Designing a minibinder for Nematocida transcription elongation factor A

How can one small protein satisfy both charged helices and exposed aromatic rings? This site on transcription elongation factor A from Nematocida presents both: a helical face rich in arginine and lysine, and a region of strands and loops bearing phenylalanine and tryptophan.

The target sequence: MDCPATRRRCKEEFMKVFGQQLEGTDPERSTLLGNLLEEEIHRTTTTRTDYGTLFRTKYLNLKDASNKWLCTSVYNGVLEIDKFIAMTGEDMKSKELKELEAKIFQRALLDTTIAQQEAETDIFFCTKCKQRKCTYRQLQTRSADEPMTTYVHCVVCKNNWKFC

The starting design, an 83-residue minibinder: SFMEIMRELKAIMERFADDEEMREAIENIDNVEEHGIRLEEMFLRFLRRQISRLRDFLIVQDDEEALFERVEELMREFERLAQ

The two are predicted to dock like this:
């Protein structure tokens, strides 16, 4: 795709990521890497949709504070730009996240209960029954592309809603 | 105020309601407006997330530089109020 203003903005956002996520970065290196990242995305995509999707995937994963190894590896050159841009979402997950996902999966198979011991709270107002008697649970995001979701349940009238 | 920031975010998101992510964001804001979040830390985390979501969406939108800059201004205002 050939929108120069959009490409400039994407380059600038990549340039900022390194200083936002890492300590002691060199602005000249951050500038170089930001340009190279965007140029590789542009080189490997043909449609605006593909460009935007690939940019957001890579950008959000570099910003993921729970997965700093990725940003560090790209910054110090251990992970080459073309290899990083080619990585899938699974490839970008930290070892800790993969292990946590495996533990969550095993617990779902073996253990029924976490229990529903979500304590009743007054944080939320149920507009159907006008009470503040709810429970909630939060599901952790498995990747930077999908934020944590809060599921709320009214214990009085069984109304449900969510927000993320 | 925080509520004014939230209303302006929703108004901007509504201009992109053909996008699935923006429709979901609007629903989330609607749910929070309807049901509230009494715990301040949880509300501020939610609102910061909505500002970030809209900002990041606008990075790749052609010809929306003015909206992108406005959303960045909203983030700065949010951070001042949250101190």
């Amino acid at each position: 795709m050939d929108c120069p203003a959009t490409r400039r903005r994407c380059k600038e956002e990549f340039m900022k990521v390194f200083g936002q996520q890492l300590e002691g970065t060199d602005p000249e290196r951050s500038t170089l890497l930001g340009n190279l990242l965007e140029e590789e995305i542009h080189r490997t995509t043909t449609t605006r949709t593909d460009y935007g999707t690939l940019f957001r995937t890579k950008y959000l994963n570099l910003k993921d504070a729970s997965n700093k190894w990725l940003c560090t590896s790209v910054y110090n050159g251990v992970l080459e730009i073309d290899k990083f841009i080619a990585m899938t979402g699974e490839d970008m997950k930290s070892k800790e996240l993969k292990e946590l996902e495996a533990k969550i999966f095993q617990r779902a198979l073996l253990d029924t209960t976490i229990a529903q011991q979500e304590a009743e709270t007054d944080i939320f107002f149920c507009t159907k029954c006008k009470q503040r008697k709810c429970t909630y649970r939060q599901l952790q995001t498995r990747s930077a592309d999908e934020p944590m979701t809060t599921y709320v349940h009214c214990v009085v009238c069984k109304n449900n809603w969510k927000f993320c | 105020s925080f509520m004014e920031i939230m209303r302006e975010l929703k108004a901007i998101m509504e201009r992109f309601a053909d996008d699935e992510e923006m429709r979901e964001a609007i629903e989330n804001i609607d749910n929070v407006e309807e049901h509230g979040i009494r715990l301040e830390e949880m509300f501020l985390r939610f609102l910061r997330r909505q500002i970030s979501r809209l900002r990041d969406f606008l990075i790749v939108q052609d010809d929306e530089e003015a909206l992108f800059e406005r959303v960045e201004e909203l983030m700065r205002e949010f951070e001042r109020l949250a101190q």

Every structure and binding effect here is computed, not measured. Each round makes swaps in the binder and compares the result with the baseline, the best design so far.

1. With histidine in place of Arg55, is the binder a weaker or stronger partner? Apparently neither, by prediction. The arginine, on helix 3, forms a salt bridge with target Glu13 and a hydrogen bond with Tyr59, but lies near the target's positive Lys16 and Lys63. Histidine only grazes the first two, while binder Glu72 gains a salt bridge to target Lys16. Lost attraction and relieved repulsion may cancel, and the baseline stands.

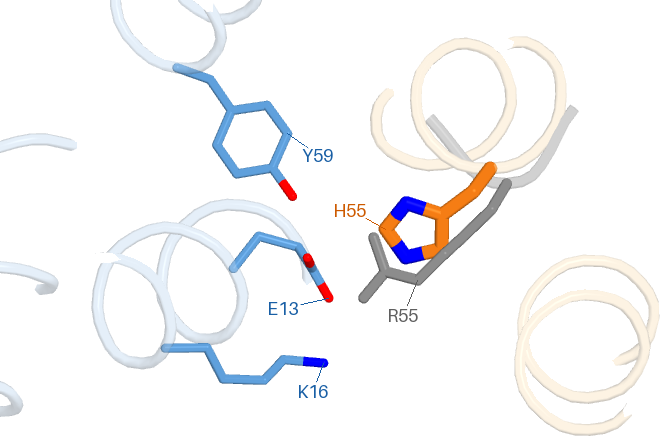
Histidine in place of Arg55 beside target Glu13, Lys16 and Tyr59, with the old side chain gray, the new one orange and target residues blue. The close-ups each come from a single predicted structure, whose polar contacts are dashed; only those that persist from model to model count as bonds in the text.

2. Would the variant with threonine in place of Met42 bind the target better or worse than the baseline? Neither; the prediction is about the same. Methionine reaches from helix 3 to target Phe124 and Tyr136, whereas the shorter threonine only brushes Tyr136 and Gln138. Binder Gly36 and Arg38 gain hydrogen bonds to the target backbone, perhaps offsetting this and other lost contacts. Methionine stays.

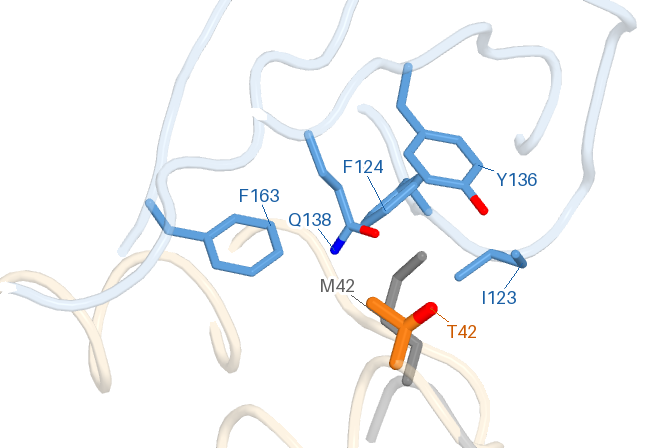
Threonine in place of Met42, with target Phe124, Tyr136 and Gln138.

3. Is a variant with glutamine in place of His35, histidine in place of Arg55, tyrosine in place of Phe68 and lysine in place of Glu72 predicted to be the better binder? Yes, and it becomes the baseline. Gln35, on helix 2, keeps a backbone bond to target Phe125 and adds a hydrogen bond to Trp161. His55 and Tyr68 both hydrogen-bond to target Glu13, and Tyr68 still lies against target Arg9. Lys72 removes a negative charge near target Glu13 but puts a positive one near Lys16. Better pairing around that glutamate may help, though no single swap can take the credit.

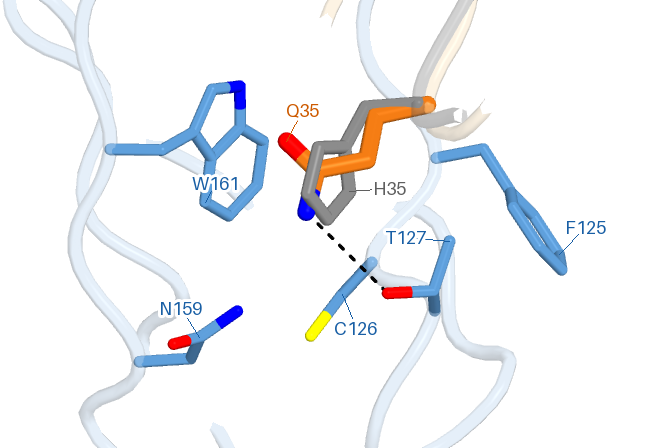
Glutamine in place of His35, with target Phe125, Thr127 and Trp161.

4. How does tyrosine in place of Phe46 change predicted affinity? It probably lowers it, so phenylalanine stays. This helix 3 ring rests against target Phe163, and tyrosine also reaches Cys164. However, binder Asn31 and Gln35 lose hydrogen bonds to the target backbone, and Arg49 leaves target Pro147. The added hydroxyl may fit poorly here and shift its neighbours.

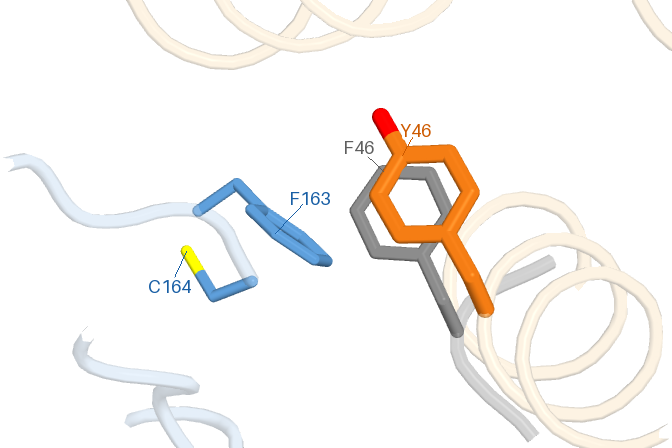
Tyrosine in place of Phe46, with target Phe163 and Cys164.

5. With leucine in place of Phe46, glycine in place of Val60, leucine in place of Asp62 and arginine in place of Glu65, is this a poorer binder? Yes, far poorer in the prediction, and it is set aside. No reliable bound arrangement emerges. In the baseline, Phe46 meets target Phe163, Val60 covers target Gly52 and Phe55, and Asp62 and Glu65 pair with target Arg48 and Arg9. Shrinking two nonpolar side chains while removing both acids plausibly undermines both parts of the interface.

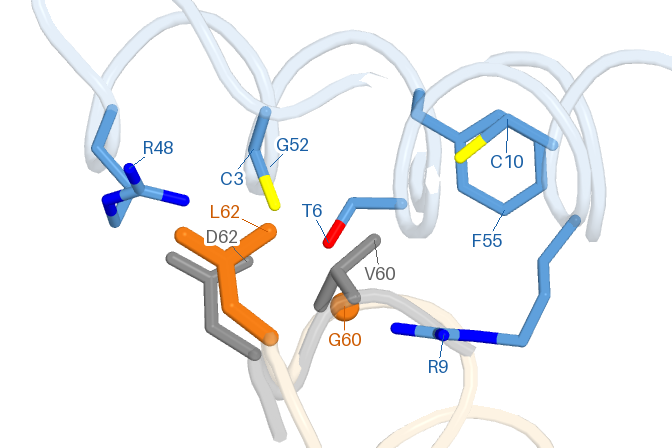
Leucine in place of Asp62 and glycine in place of Val60, laid onto the earlier design's pose near target Arg48, Gly52 and Phe55.

6. Does the binder hold on more tightly with aspartate in place of Glu34, lysine in place of Gln35, tryptophan in place of Arg49 and glutamate in place of Asp62? Seemingly not; its predicted grip loosens, and the baseline stands. Position 34 remains marginal, and Trp49 touches the same target residues as arginine. Lys35 loses the hydrogen bond to target Trp161, while Glu62 keeps the salt bridge to target Arg48 but loses the bond to Thr6. Those polar losses may contribute.

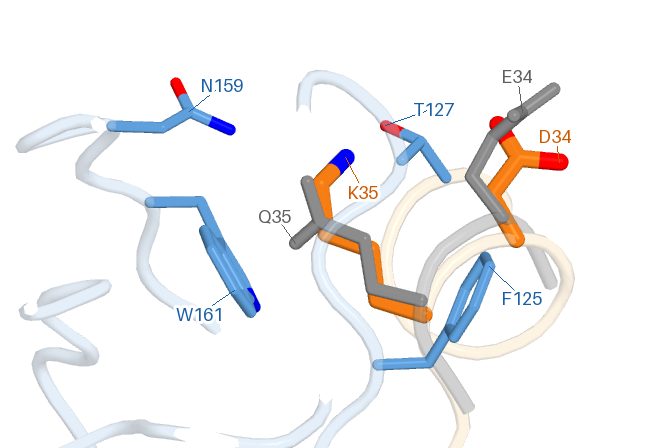
Lysine in place of Gln35 and aspartate in place of Glu34, with target Phe125, Thr127 and Trp161.

7. Does methionine in place of Phe43 make a weaker or stronger partner? Much weaker, the prediction suggests, so it is dropped. Neither side chain makes lasting contact with the target, yet binder Asn31 and Gln35 lose bonds to the target backbone. The ring may brace the binder's own fold from helix 3, something the interface contacts cannot establish.

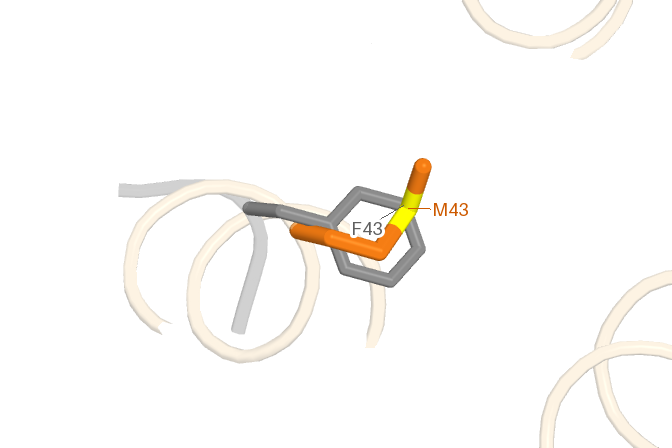
Methionine in place of Phe43, with no target residue close enough to draw.

8. Would a design with tryptophan in place of Met42, Phe46 and Arg53, together with threonine in place of Ile59, bind the target better or worse? Far worse than the baseline, as modelled, with no dependable docking, so none of the swaps is kept. Three bulky rings arrive where helix 3 meets target Phe124, Phe163 and Cys164. Threonine also puts a smaller, polar group where isoleucine nestles among target Arg9, Cys10, Glu13, Phe55 and Tyr59. Crowding, lost nonpolar contact or both could be responsible.

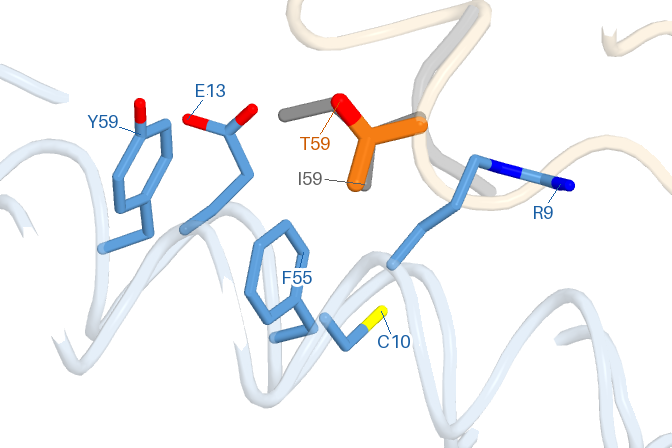
Threonine in place of Ile59, with target Arg9, Cys10, Glu13, Phe55 and Tyr59.

9. Is the variant with valine in place of Glu64 predicted to bind better? Yes, and it becomes the baseline. The glutamate, in the loop before helix 4, has no persistent target contact, and valine only skims target Arg9. Farther off, binder Asn28 and Gln35 gain bonds to the backbone of target Cys164 and Thr127, while other hydrogen bonds disappear. The loop may settle differently, but direct contacts do not explain the gain.

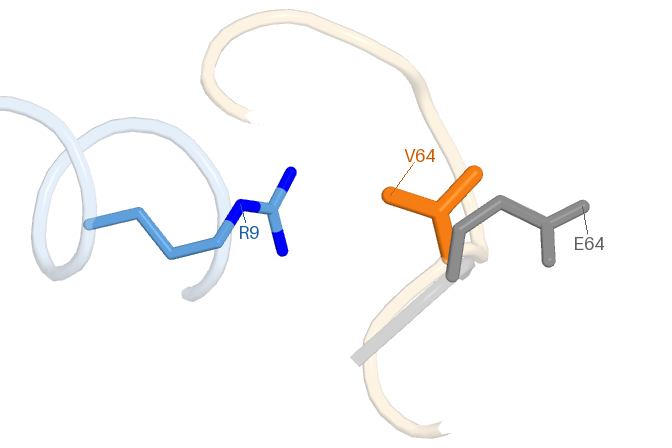
Valine in place of Glu64, with target Arg9.

10. What happens to affinity with tryptophan in place of Phe46, threonine in place of Phe57, lysine in place of Asp62 and aspartate in place of Glu65? It is predicted to fall steeply, leaving no credible complex, and the baseline stays. Lysine puts a positive charge where aspartate pairs with target Arg48, and Asp65 shortens the acid that reaches target Arg9. The larger ring might crowd target Phe163, and losing Phe57, which hardly meets the target, might loosen the fold.

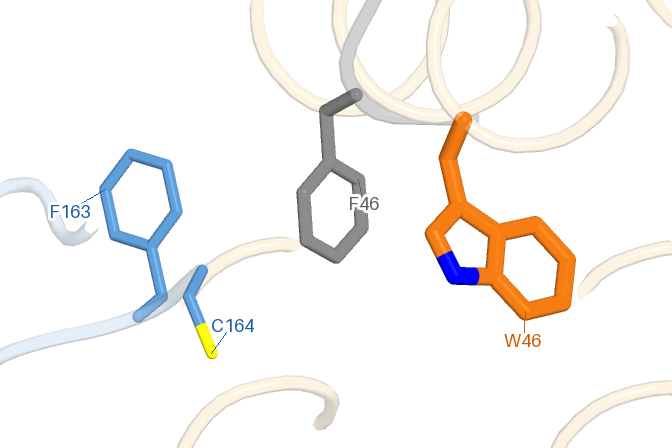
Tryptophan in place of Phe46, laid onto the earlier design's pose beside target Phe163 and Cys164.

11. Is the binder poorer with tryptophan in place of Gln35, glutamate in place of Arg38, methionine in place of Ile59 and glutamate in place of Val60? Yes, far poorer by prediction, and the variant is discarded. Its position on the target is uncertain. The swaps remove a glutamine that bonds to target Thr127, an arginine that pairs with target Asp122, and two branched side chains seated against target Phe55. Any of these losses could matter.

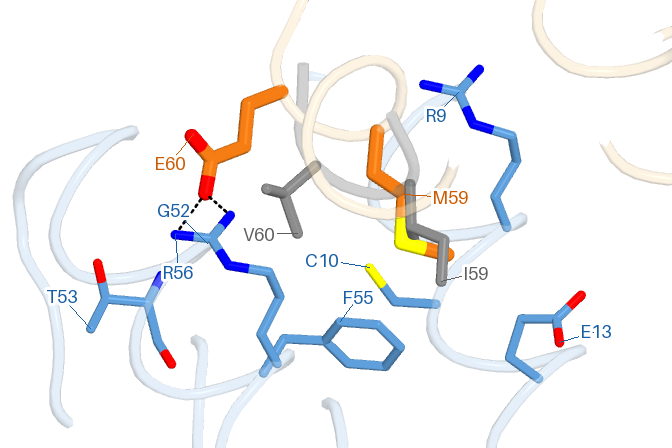
Methionine in place of Ile59 and glutamate in place of Val60, with target Cys10, Gly52, Phe55 and Arg56.

12. Do tyrosine in place of Asn28, leucine in place of Phe46, aspartate in place of Val60 and phenylalanine in place of Tyr68 tighten the hold? Seemingly not; the modelled grip loosens greatly, and the baseline stands. Leu46 no longer reaches target Phe163, while Tyr28 and Phe68 lose hydrogen bonds to target Cys164 and Glu13. Asp60 gains a salt bridge to target Arg56, but binder Glu21 loses its own. The new charge also sits against target Gly52 and Phe55, where shedding water is likely to be costly.

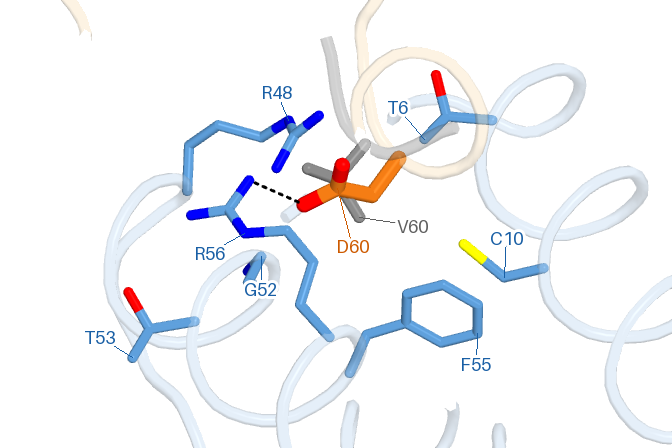
Aspartate in place of Val60, with target Gly52, Phe55 and Arg56.

13. With valine in place of Leu44, is the binder a weaker or stronger partner? Neither, the prediction indicates, so leucine stays. Neither version of this helix 3 residue engages the target steadily. Binder Asn28 loses its contacts with target Cys164 at no evident cost, suggesting they are dispensable.

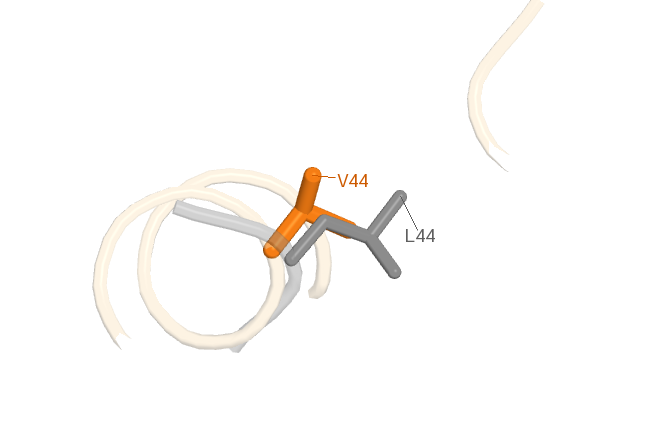
Valine in place of Leu44, with no target residue near enough to show.

14. With leucine in place of Asn31 and Val32, tyrosine in place of Phe46 and phenylalanine in place of Leu58, would the design bind better or worse than the baseline? It is expected to bind far worse, and none of the swaps is retained. Both leucines touch target Phe163, Tyr46 hydrogen-bonds to target Thr150, and the Phe58 backbone bonds to target Arg9. Yet position 31 loses its bond to target Lys162, and binder Gln35 loses backbone partners at target Phe125 and Thr127. Extra bulk around the target's Phe163 may displace helix 2.

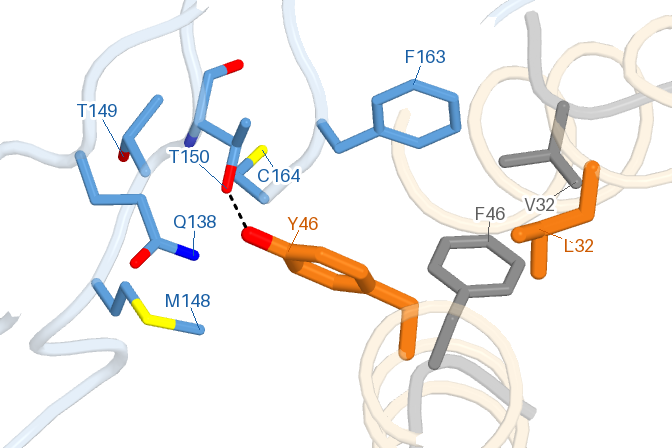
Tyrosine in place of Phe46 and leucine in place of Val32, with target Thr150, Phe163 and Cys164.

15. Is a variant with leucine in place of Gln35, asparagine in place of His55, tyrosine in place of Phe57 and tyrosine in place of Asp62 predicted to bind better? No, far worse, with no trustworthy placement, so the baseline remains. Leucine cannot reproduce glutamine's side-chain hydrogen bonding near target Thr127, and tyrosine lacks the charge that pairs with target Arg48. Histidine's contact with target Glu13 is also at stake, while Phe57 is peripheral. The swaps' individual shares are unknown.

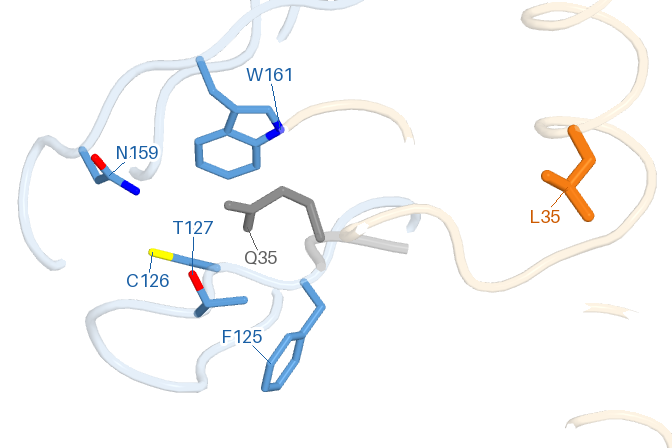
Leucine in place of Gln35, laid onto the earlier design's pose near target Phe125, Thr127 and Trp161.

16. How do alanine in place of Glu4, asparagine in place of Asp19, serine in place of Asn28 and proline in place of Leu39 change predicted affinity? They probably raise it, and all are kept. Positions 4 and 19 stay clear of the target. Ser28 still touches target Phe163 but gives up Cys164, and Pro39 mostly withdraws from target Ile123. Proline might stiffen its loop, but the contacts do not explain the improvement. Even the backbone bond from binder Gln35 to target Phe125 disappears, so its absence alone cannot account for earlier setbacks.

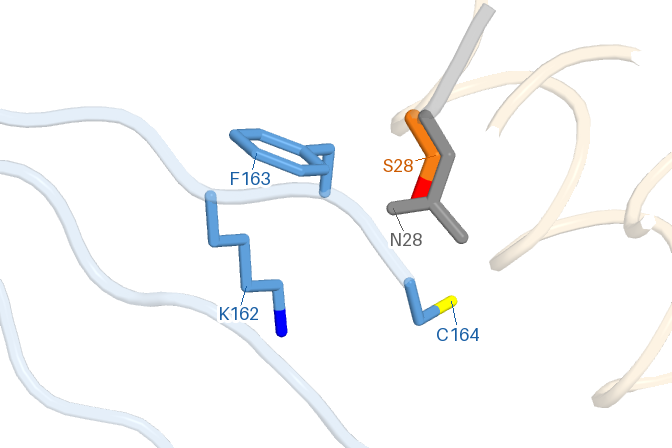
Serine in place of Asn28, with target Lys162, Phe163 and Cys164.

The best design combines the swaps of rounds 3, 9 and 16. It has a confidently modelled interface and is predicted to bind far better than the start.

Its sequence: SFMAIMRELKAIMERFADNEEMREAIESIDNVEEQGIRPEEMFLRFLRRQISRLHDFLIVQDDVEALYERVKELMREFERLAQ

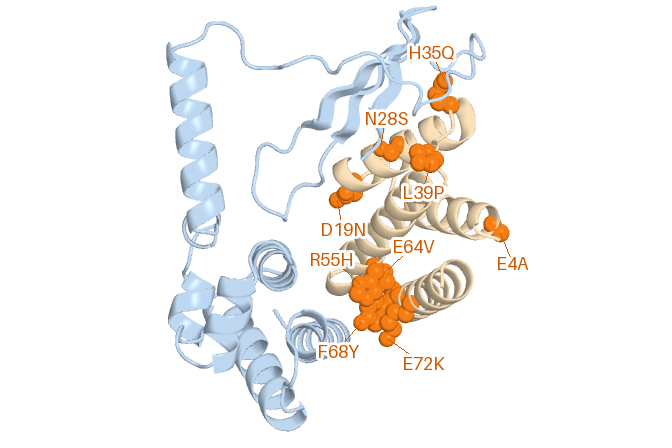
The whole final complex, with the target pale blue, the binder pale orange and side chains that differ from the start as orange spheres.

So what does this target want? On its helical face, the predictions favor branched, nonpolar Ile59 and Val60 against target Phe55, with acidic Asp62 and Glu65 facing target Arg48 and Arg9. Binder Glu21 and Asp56 add salt bridges to target Arg56 and Lys63, while His55 and Tyr68 hydrogen-bond to target Glu13. Around the strands, they favor Phe46 against target Phe163, flanked by binder Val32 and Ile37, and polar Gln35 beside target Thr127 and Trp161. Most of these preferences rest on modelled contacts or grouped swaps and remain tentative.

Single swaps give the clearest advice: the predictions favor phenylalanine at binder positions 43 and 46, and valine over glutamate at 64. Grouped swaps also argue against a charge at 60, losing the acid at 62, and added bulk around target Phe163. Above all, the predictions favor a binder that suits both parts of the site at once, which can depend on residues that scarcely meet the target.